Designing a nanobody against RuvC

Target, the bacterial crossover junction endodeoxyribonuclease RuvC: MALDLSLNSTGYAVLDWDSTLNKATVIELGHIDNKKQGRMKWSHGQKLTRIESIINCVIENHNVHTVVREKGVTRFNRATQVIFRVVGVTDLLIWKQLEVTVNEIGITEAKKLITGNGKAEKTEVAAKVQDFLTESVEFAVDDESDAVAVGVAYCLKLEGENKLNG

Starting nanobody: QVQLVESGGGLVQPGGSLRLSCAASGSISRILGMGWYRQAPGEQRESVASMLSRGIPLYADSVKGRFTISRDNAKNTVALQMNSLKPEDTAVYYCHADVNYRRRSREYWGQGTQVTVSS

Folding the sequences together gives this model.
Amino acid sequence: MALDLSLNSTGYAVLDWDSTLNKATVIELGHIDNKKQGRMKWSHGQKLTRIESIINCVIENHNVHTVVREKGVTRFNRATQVIFRVVGVTDLLIWKQLEVTVNEIGITEAKKLITGNGKAEKTEVAAKVQDFLTESVEFAVDDESDAVAVGVAYCLKLEGENKLNG
Amino acid sequence: QVQLVESGGGLVQPGGSLRLSCAASGSISRILGMGWYRQAPGEQRESVASMLSRGIPLYADSVKGRFTISRDNAKNTVALQMNSLKPEDTAVYYCHADVNYRRRSREYWGQGTQVTVSS
Repeated sequence: MALDLSLNSTGYAVLDWDSTLNKATVIELGHIDNKKQGRMKWSHGQKLTRIESIINCVIENHNVHTVVREKGVTRFNRATQVIFRVVGVTDLLIWKQLEVTVNEIGITEAKKLITGNGKAEKTEVAAKVQDFLTESVEFAVDDESDAVAVGVAYCLKLEGENKLNG
Repeated sequence: QVQLVESGGGLVQPGGSLRLSCAASGSISRILGMGWYRQAPGEQRESVASMLSRGIPLYADSVKGRFTISRDNAKNTVALQMNSLKPEDTAVYYCHADVNYRRRSREYWGQGTQVTVSS
């Protein structure tokens, strides 16, 4: 399972990777919208609970074995603090349900693995990631394509490591 | 395609009760969660109550103890029992659902039902 964590718009994808084809089949794809047209009065606790509940349901439904997320940036600002609250909740959930550590991949590394360019625009990444899917997928929002890109890039990284070890 | 149909709104005096119901139909593999939002005139839409997949209810602080959410998974319905209604509860109430169909999960909204609490 691949995650693009956000308090207000988490993306998630369940992928089945075929190392022979170097392609993923998208098993489930979605996003969690915790925004309300402007000034939504949801508490952070309510938003976090909804994220946890949906991700747990996805895990239970798909026999997930590996989880990966985008590696967060280290900054002292409100946006970074909010994202790490989501990271904490999802790390706890994934440990309790699967007894695994969540893997990370940096966005620059992910872009480079998918497009050959670590500075690629999101639209290029979303277009190029289709080359690694067994069938074309329509992304409803950027958070969905970001989640798929994180998952595909992580699988490509592991394939490269296996070749070096072989 | 998913449709959410609300019913049960109306006019009620302060202290009264109403029961809202919402039914989901269409292309549904699984409902991940259902709930209720409201929008008063000149205000933003706000969460009222949600029933999550494990039977976990979430309530806005302003409705705790007065409103009760329930869900019938067999009928893909959610209900909101609203007791001790106040004029401040006057709003359009919207049904909301997180729905999985095949490989796609999306959220859907109902068209809304009016609740008016006045003397």

The site on RuvC spans a helical face from Gln46 to Asn61, a strand around Glu28, the stretch from Lys36 to Trp42, and an acidic region from Glu135 to Glu144. Numbering is sequential along each chain, not an antibody scheme. All structures, and all verdicts on binding, are computed rather than measured. Each candidate is made from the template, the best design so far, and compared with it.

1. Problem: Change Arg104 to Gly in CDR3. Which is predicted to bind RuvC more tightly, candidate or template? Solution: The template. Its Arg104 forms a salt bridge with target Glu144 and a hydrogen bond to the backbone of target Glu138. Glycine has no side chain to do either, and the candidate cannot be placed reliably.

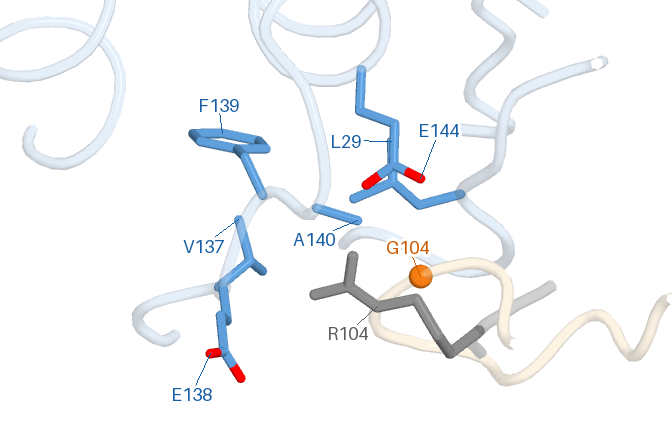
Arg104 (old side chain, gray) to Gly (new, orange), with target residues in blue, including Glu138 and Glu144. Only one of the repeated predictions is pictured each time, with dashes for its possible hydrogen bonds; some don't hold up in repeat predictions, and the text doesn't count them.

2. Problem: Is Arg104 to Asn predicted to be deleterious to binding? Solution: Yes. Asparagine can hydrogen-bond, but it is shorter and uncharged, and the binding pose is again uncertain. The acidic pocket around target Glu144 probably needs arginine's reach and charge.

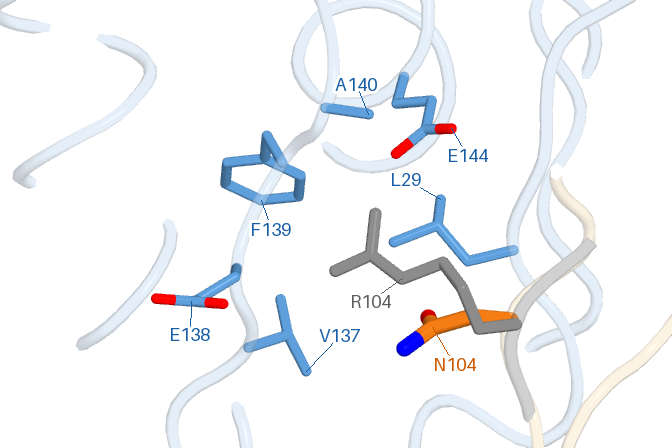
Arg104 to Asn, near target Glu138 and Glu144.

3. Problem: Are Asp98 to Thr and Arg104 to Ser, both in CDR3, together an upgrade? Solution: No, a predicted downgrade. They remove the charges that pair with target Arg50 and Glu144, respectively, and no dependable pose emerges. Other replacements of Arg104 lose ground alone, so the part played by Thr98 is unknown.

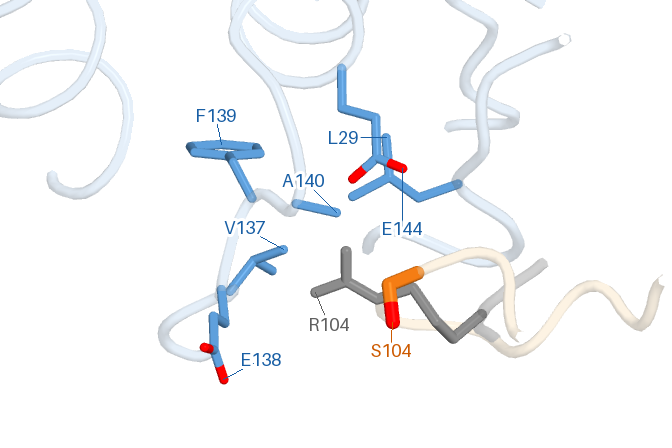
Arg104 to Ser, near target Glu138 and Glu144.

4. Problem: Is Leu32 to Phe in CDR1, with Ser50 to Ala in CDR2, an upgrade or a downgrade? Solution: A large predicted upgrade. Leu32 rests against target Cys57, whereas the phenyl ring also reaches Ile54 and Val58. Neither side chain at binder position 50 touches RuvC consistently here. Fuller coverage of a hydrophobic patch is a plausible cause, but neither change is tested alone. Both enter the template.

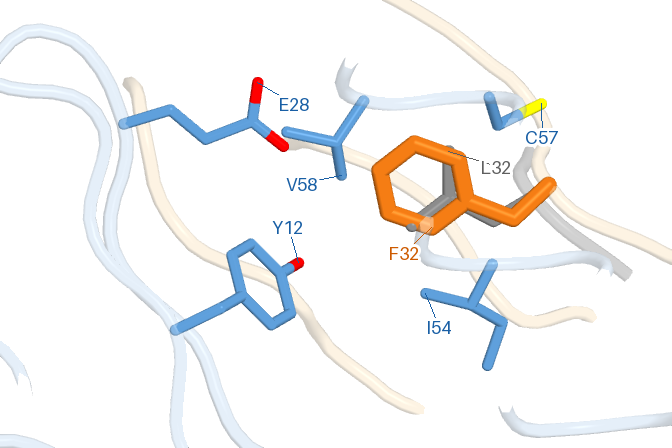
Leu32 to Phe, beside target Ile54, Cys57 and Val58.

5. Problem: Does Arg30 to Tyr in CDR1 increase predicted binding, decrease it or leave it unchanged? Solution: It increases it. In the template, Arg30 lies against target Cys57 and Asn61. Tyrosine keeps both contacts and adds a hydrogen bond to target Glu28, suggesting that a ring with a polar tip suits this spot. Tyr30 is carried forward.

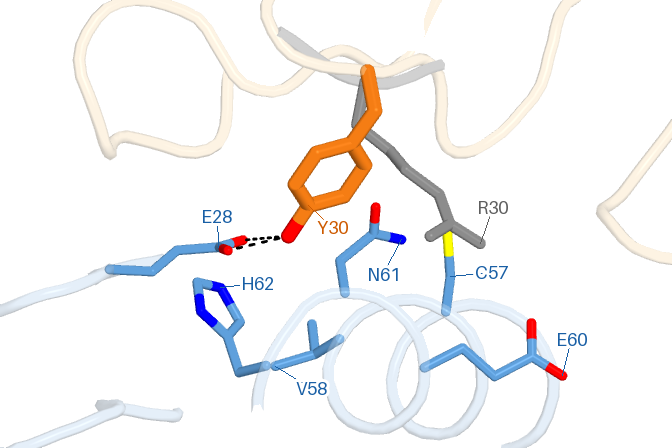
Arg30 to Tyr, among target Glu28, Cys57 and Asn61.

6. Problem: Change Tyr30 to Ile. Which is expected to bind more tightly, candidate or template? Solution: The template. Isoleucine still meets target Asn61 but gives up the Cys57 contact and the hydrogen bond to Glu28. It seems too short to span them, and it lacks a hydroxyl.

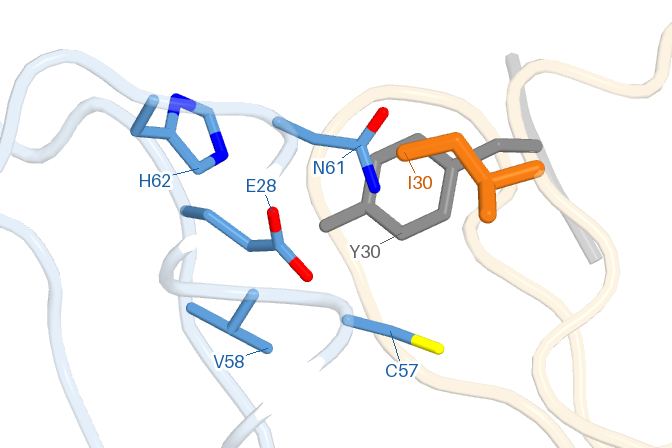
Tyr30 to Ile, among target Glu28, Cys57 and Asn61.

7. Problem: Is Asp98 to Glu deleterious to modelled binding? Solution: No, it is advantageous. Aspartate pairs with target Arg50, while glutamate, one carbon longer, pairs with both Arg50 and Lys36. The extra reach probably helps, although framework contacts around target Arg39 also rearrange. Glu98 joins the template.

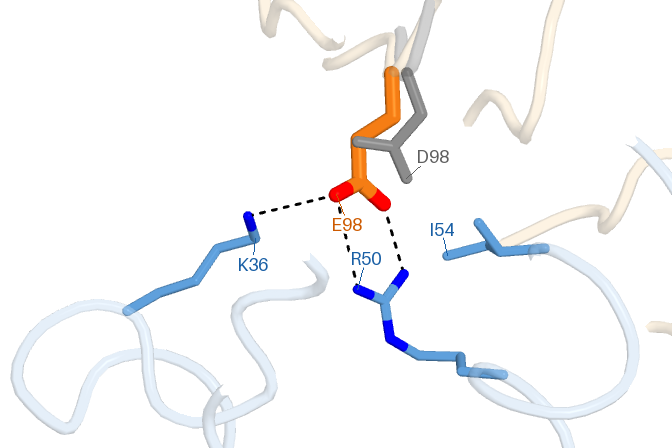
Asp98 to Glu, with target Lys36 and Arg50.

8. Problem: Is Leu52 to Lys in CDR2 an upgrade over the template? Solution: No, it is predicted to be a large downgrade. Leucine nestles against target Thr49, Arg50 and Ser53, and with lysine the complex cannot be modelled with confidence. A likely reason is that a snug nonpolar contact gives way to a positive charge beside Arg50.

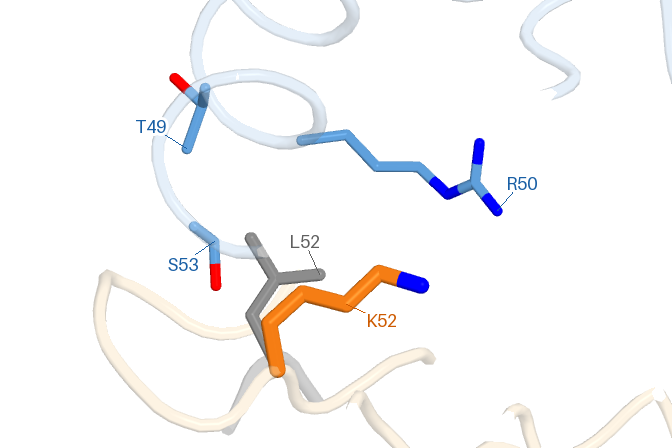
Leu52 to Lys, facing target Thr49, Arg50 and Ser53.

9. Problem: For binding, is Arg54 to Gly in CDR2 an upgrade or a downgrade? Solution: Neither; the prediction is a sideways move. Arginine leans on target Asn56, while glycine only grazes target Ser53. The side chain apparently contributes little in this template, which stays as it is.

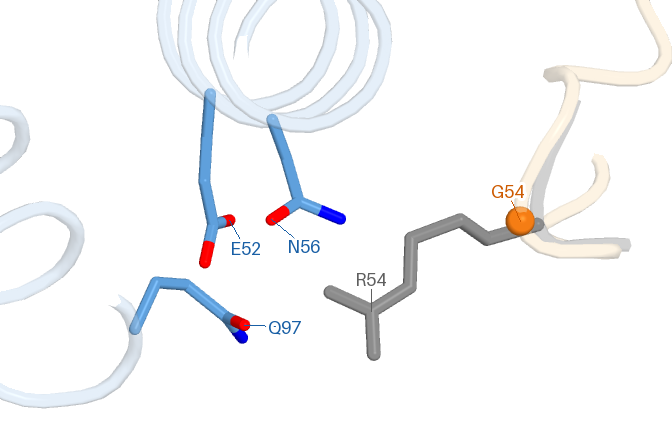
Arg54 to Gly, near target Glu52 and Asn56.

10. Problem: Classify the joint effect of Phe32 to Lys and, in CDR2, Tyr59 to Asn on predicted binding. Solution: Greatly decreased. Lys32 gains a salt bridge with target Glu28 and still touches Ile54, but leaves Cys57 and Val58. Asn59 only brushes target Gln46, losing the hydrogen bond that Tyr59 makes through its backbone. Either change could be responsible, and the new salt bridge does not rescue the pair.

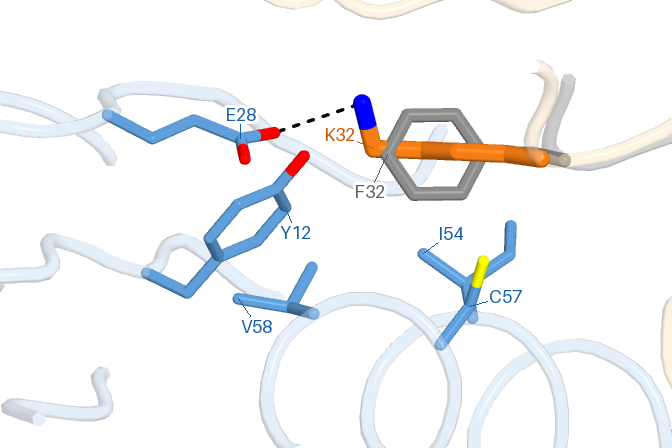
Phe32 to Lys, near target Glu28, Ile54, Cys57 and Val58.

11. Problem: Change Asn100 to Lys in CDR3. Does the candidate or the template bind more tightly in the model? Solution: The template, by a wide margin. Lysine replaces a hydrogen bond to target Glu28 with packing and a salt bridge, which looks attractive. However, binder Glu98 loses its pairing with target Lys36, and binder Glu107 comes close to the like-charged target Asp33. The long side chain may disturb the loop, though these contacts do not fully explain so large a drop.

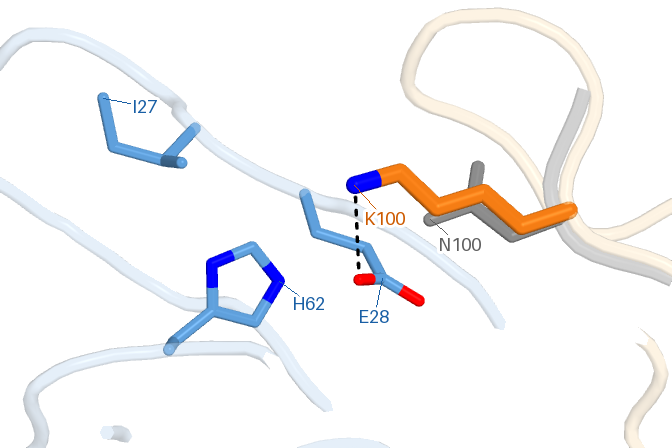
Asn100 to Lys, beside target Ile27 and Glu28.

12. Problem: Is Ser105 to Lys in CDR3 expected to be deleterious? Solution: No, it is about neutral. Both residues hydrogen-bond to the backbone of target Leu29 and His31. Lysine adds packing against target Tyr12 and Ile54 without evident benefit, so the template keeps serine.

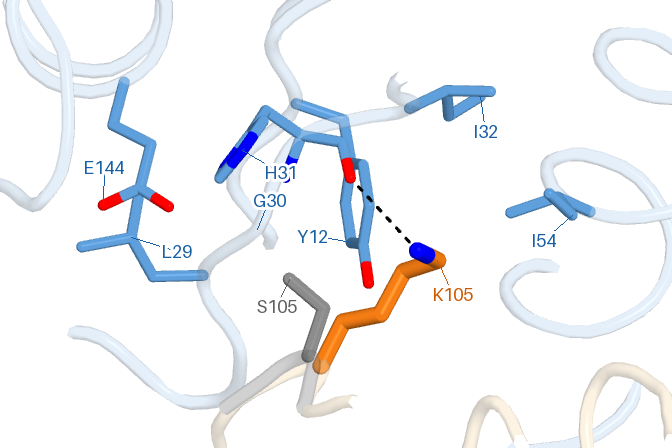
Ser105 to Lys, among target Tyr12, Leu29, His31 and Ile54.

13. Problem: Is Ser105 to Tyr an upgrade? Solution: No, a predicted downgrade. Tyrosine keeps the backbone pairing with target Leu29, touches Tyr12 and hydrogen-bonds to Arg50, but loses the bond to His31. Since serine and lysine both preserve that bond, the rigid ring may be unsettling the loop's fit along the target strand.

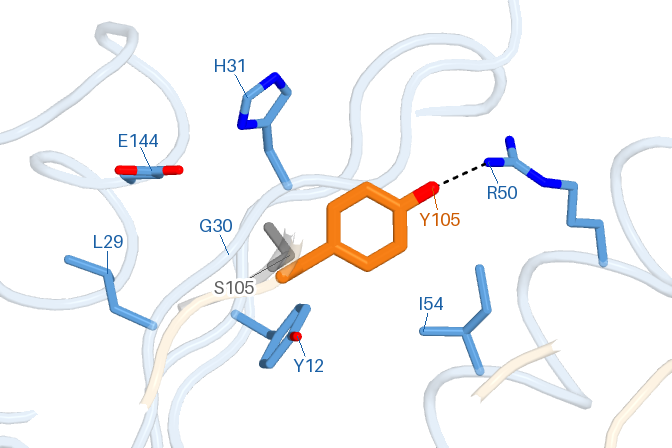
Ser105 to Tyr, among target Tyr12, Leu29, His31 and Arg50.

14. Problem: Is Leu58 to Ile in CDR2 an upgrade or a downgrade? Solution: A downgrade, by prediction. Leucine sits against target Trp42, Gln46 and Arg50, and isoleucine trades Trp42 for Thr49. The two side chains are the same size, so the position of the branch probably matters for reaching the tryptophan.

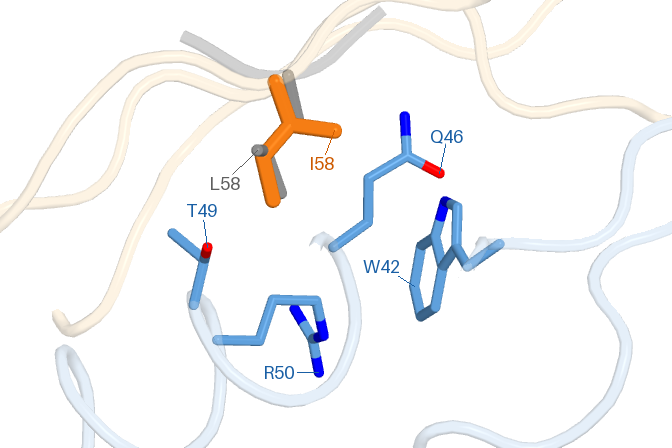
Leu58 to Ile, with target Trp42, Gln46, Thr49 and Arg50.

15. Problem: Classify the effect of Asn100 to Val on computed binding as increased, decreased or unchanged. Solution: Increased. Valine packs against target Glu28 where asparagine hydrogen-bonds to it. Binder Tyr30 now also packs on Glu28, and binder Arg54 settles against target Ser53 and Glu60. Taken with the lysine result, this suggests that a compact nonpolar side chain fits better here than a polar or charged one. Val100 is adopted.

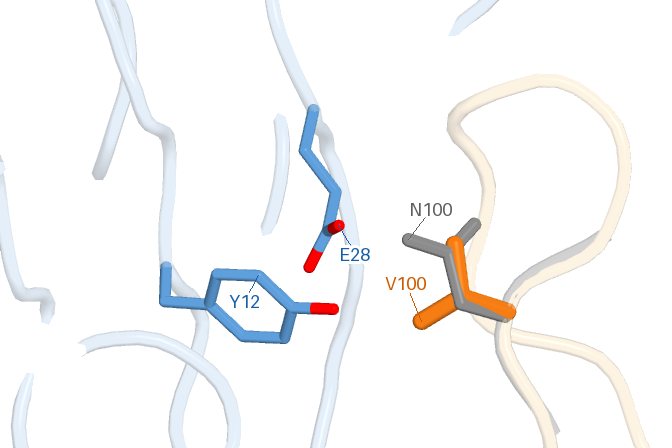
Asn100 to Val, near target Tyr12 and Glu28.

16. Problem: Change Tyr30 to Ile and Glu98 to Asn together. Which is predicted to bind more tightly, candidate or template? Solution: The template, by far. Ile30 keeps target Asn61 but loses Glu28 and Cys57. Uncharged Asn98 forfeits the salt bridge with target Arg50 and makes only faint contact with Ile54. Ile30 alone is unfavorable in an earlier template, and the lost charge probably adds to the cost, though Asn98 is not tested separately.

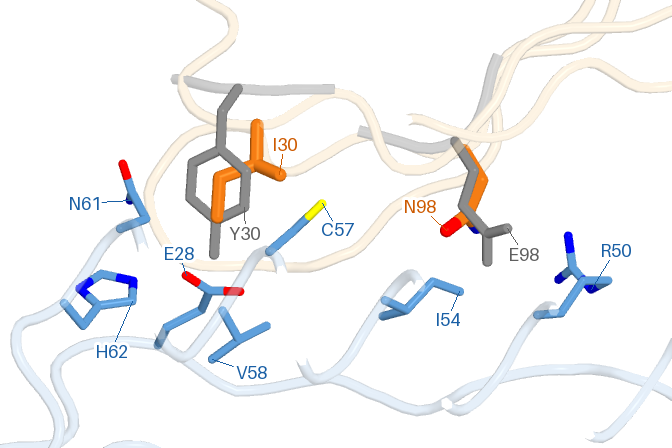
Tyr30 to Ile and Glu98 to Asn, with target Glu28, Arg50, Ile54, Cys57 and Asn61.

The best design overall is candidate 15, which carries Arg30 to Tyr, Leu32 to Phe, Ser50 to Ala, Asp98 to Glu and Asn100 to Val. It is predicted to bind far better than the starting nanobody, and its interface is modelled with confidence.

Final nanobody: QVQLVESGGGLVQPGGSLRLSCAASGSISYIFGMGWYRQAPGEQRESVAAMLSRGIPLYADSVKGRFTISRDNAKNTVALQMNSLKPEDTAVYYCHAEVVYRRRSREYWGQGTQVTVSS

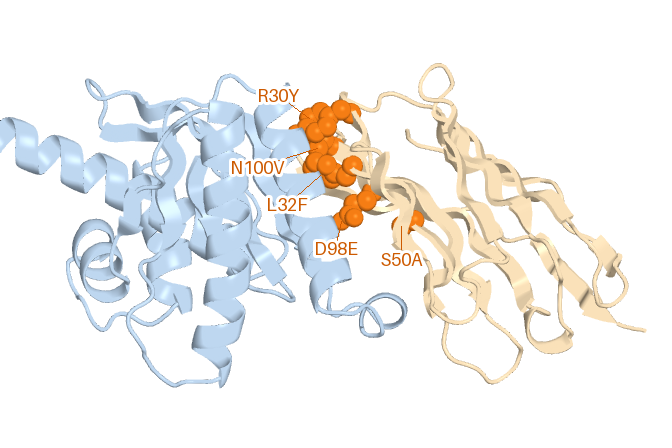
The final complex, with RuvC pale blue, the nanobody pale orange and the side chains that differ from the start as orange spheres.

What does RuvC want from a binder? Along its helical face, the predictions favor close packing: binder Leu52 against Thr49, Arg50 and Ser53, and binder Leu58 reaching Trp42. They also favor binder Phe32 over Ile54, Cys57 and Val58, with the caveat that it arrives together with Ala50, which touches target Trp42 in the final model. Around target Glu28, they prefer tyrosine at binder position 30 and a compact valine at 100.

Two charges appear to anchor CDR3: Arg104 at target Glu144 and Glu98 at target Arg50. Binder position 105 pairs with the target strand through its backbone and accepts serine or lysine, while 54 tolerates glycine in the template tested.

The predictions argue against short, uncharged residues at 104, lysine at 52 or 100, isoleucine at 30 or 58, and tyrosine at 105. A new salt bridge is not enough by itself, since both candidates that bring a lysine to target Glu28 are predicted to bind far worse.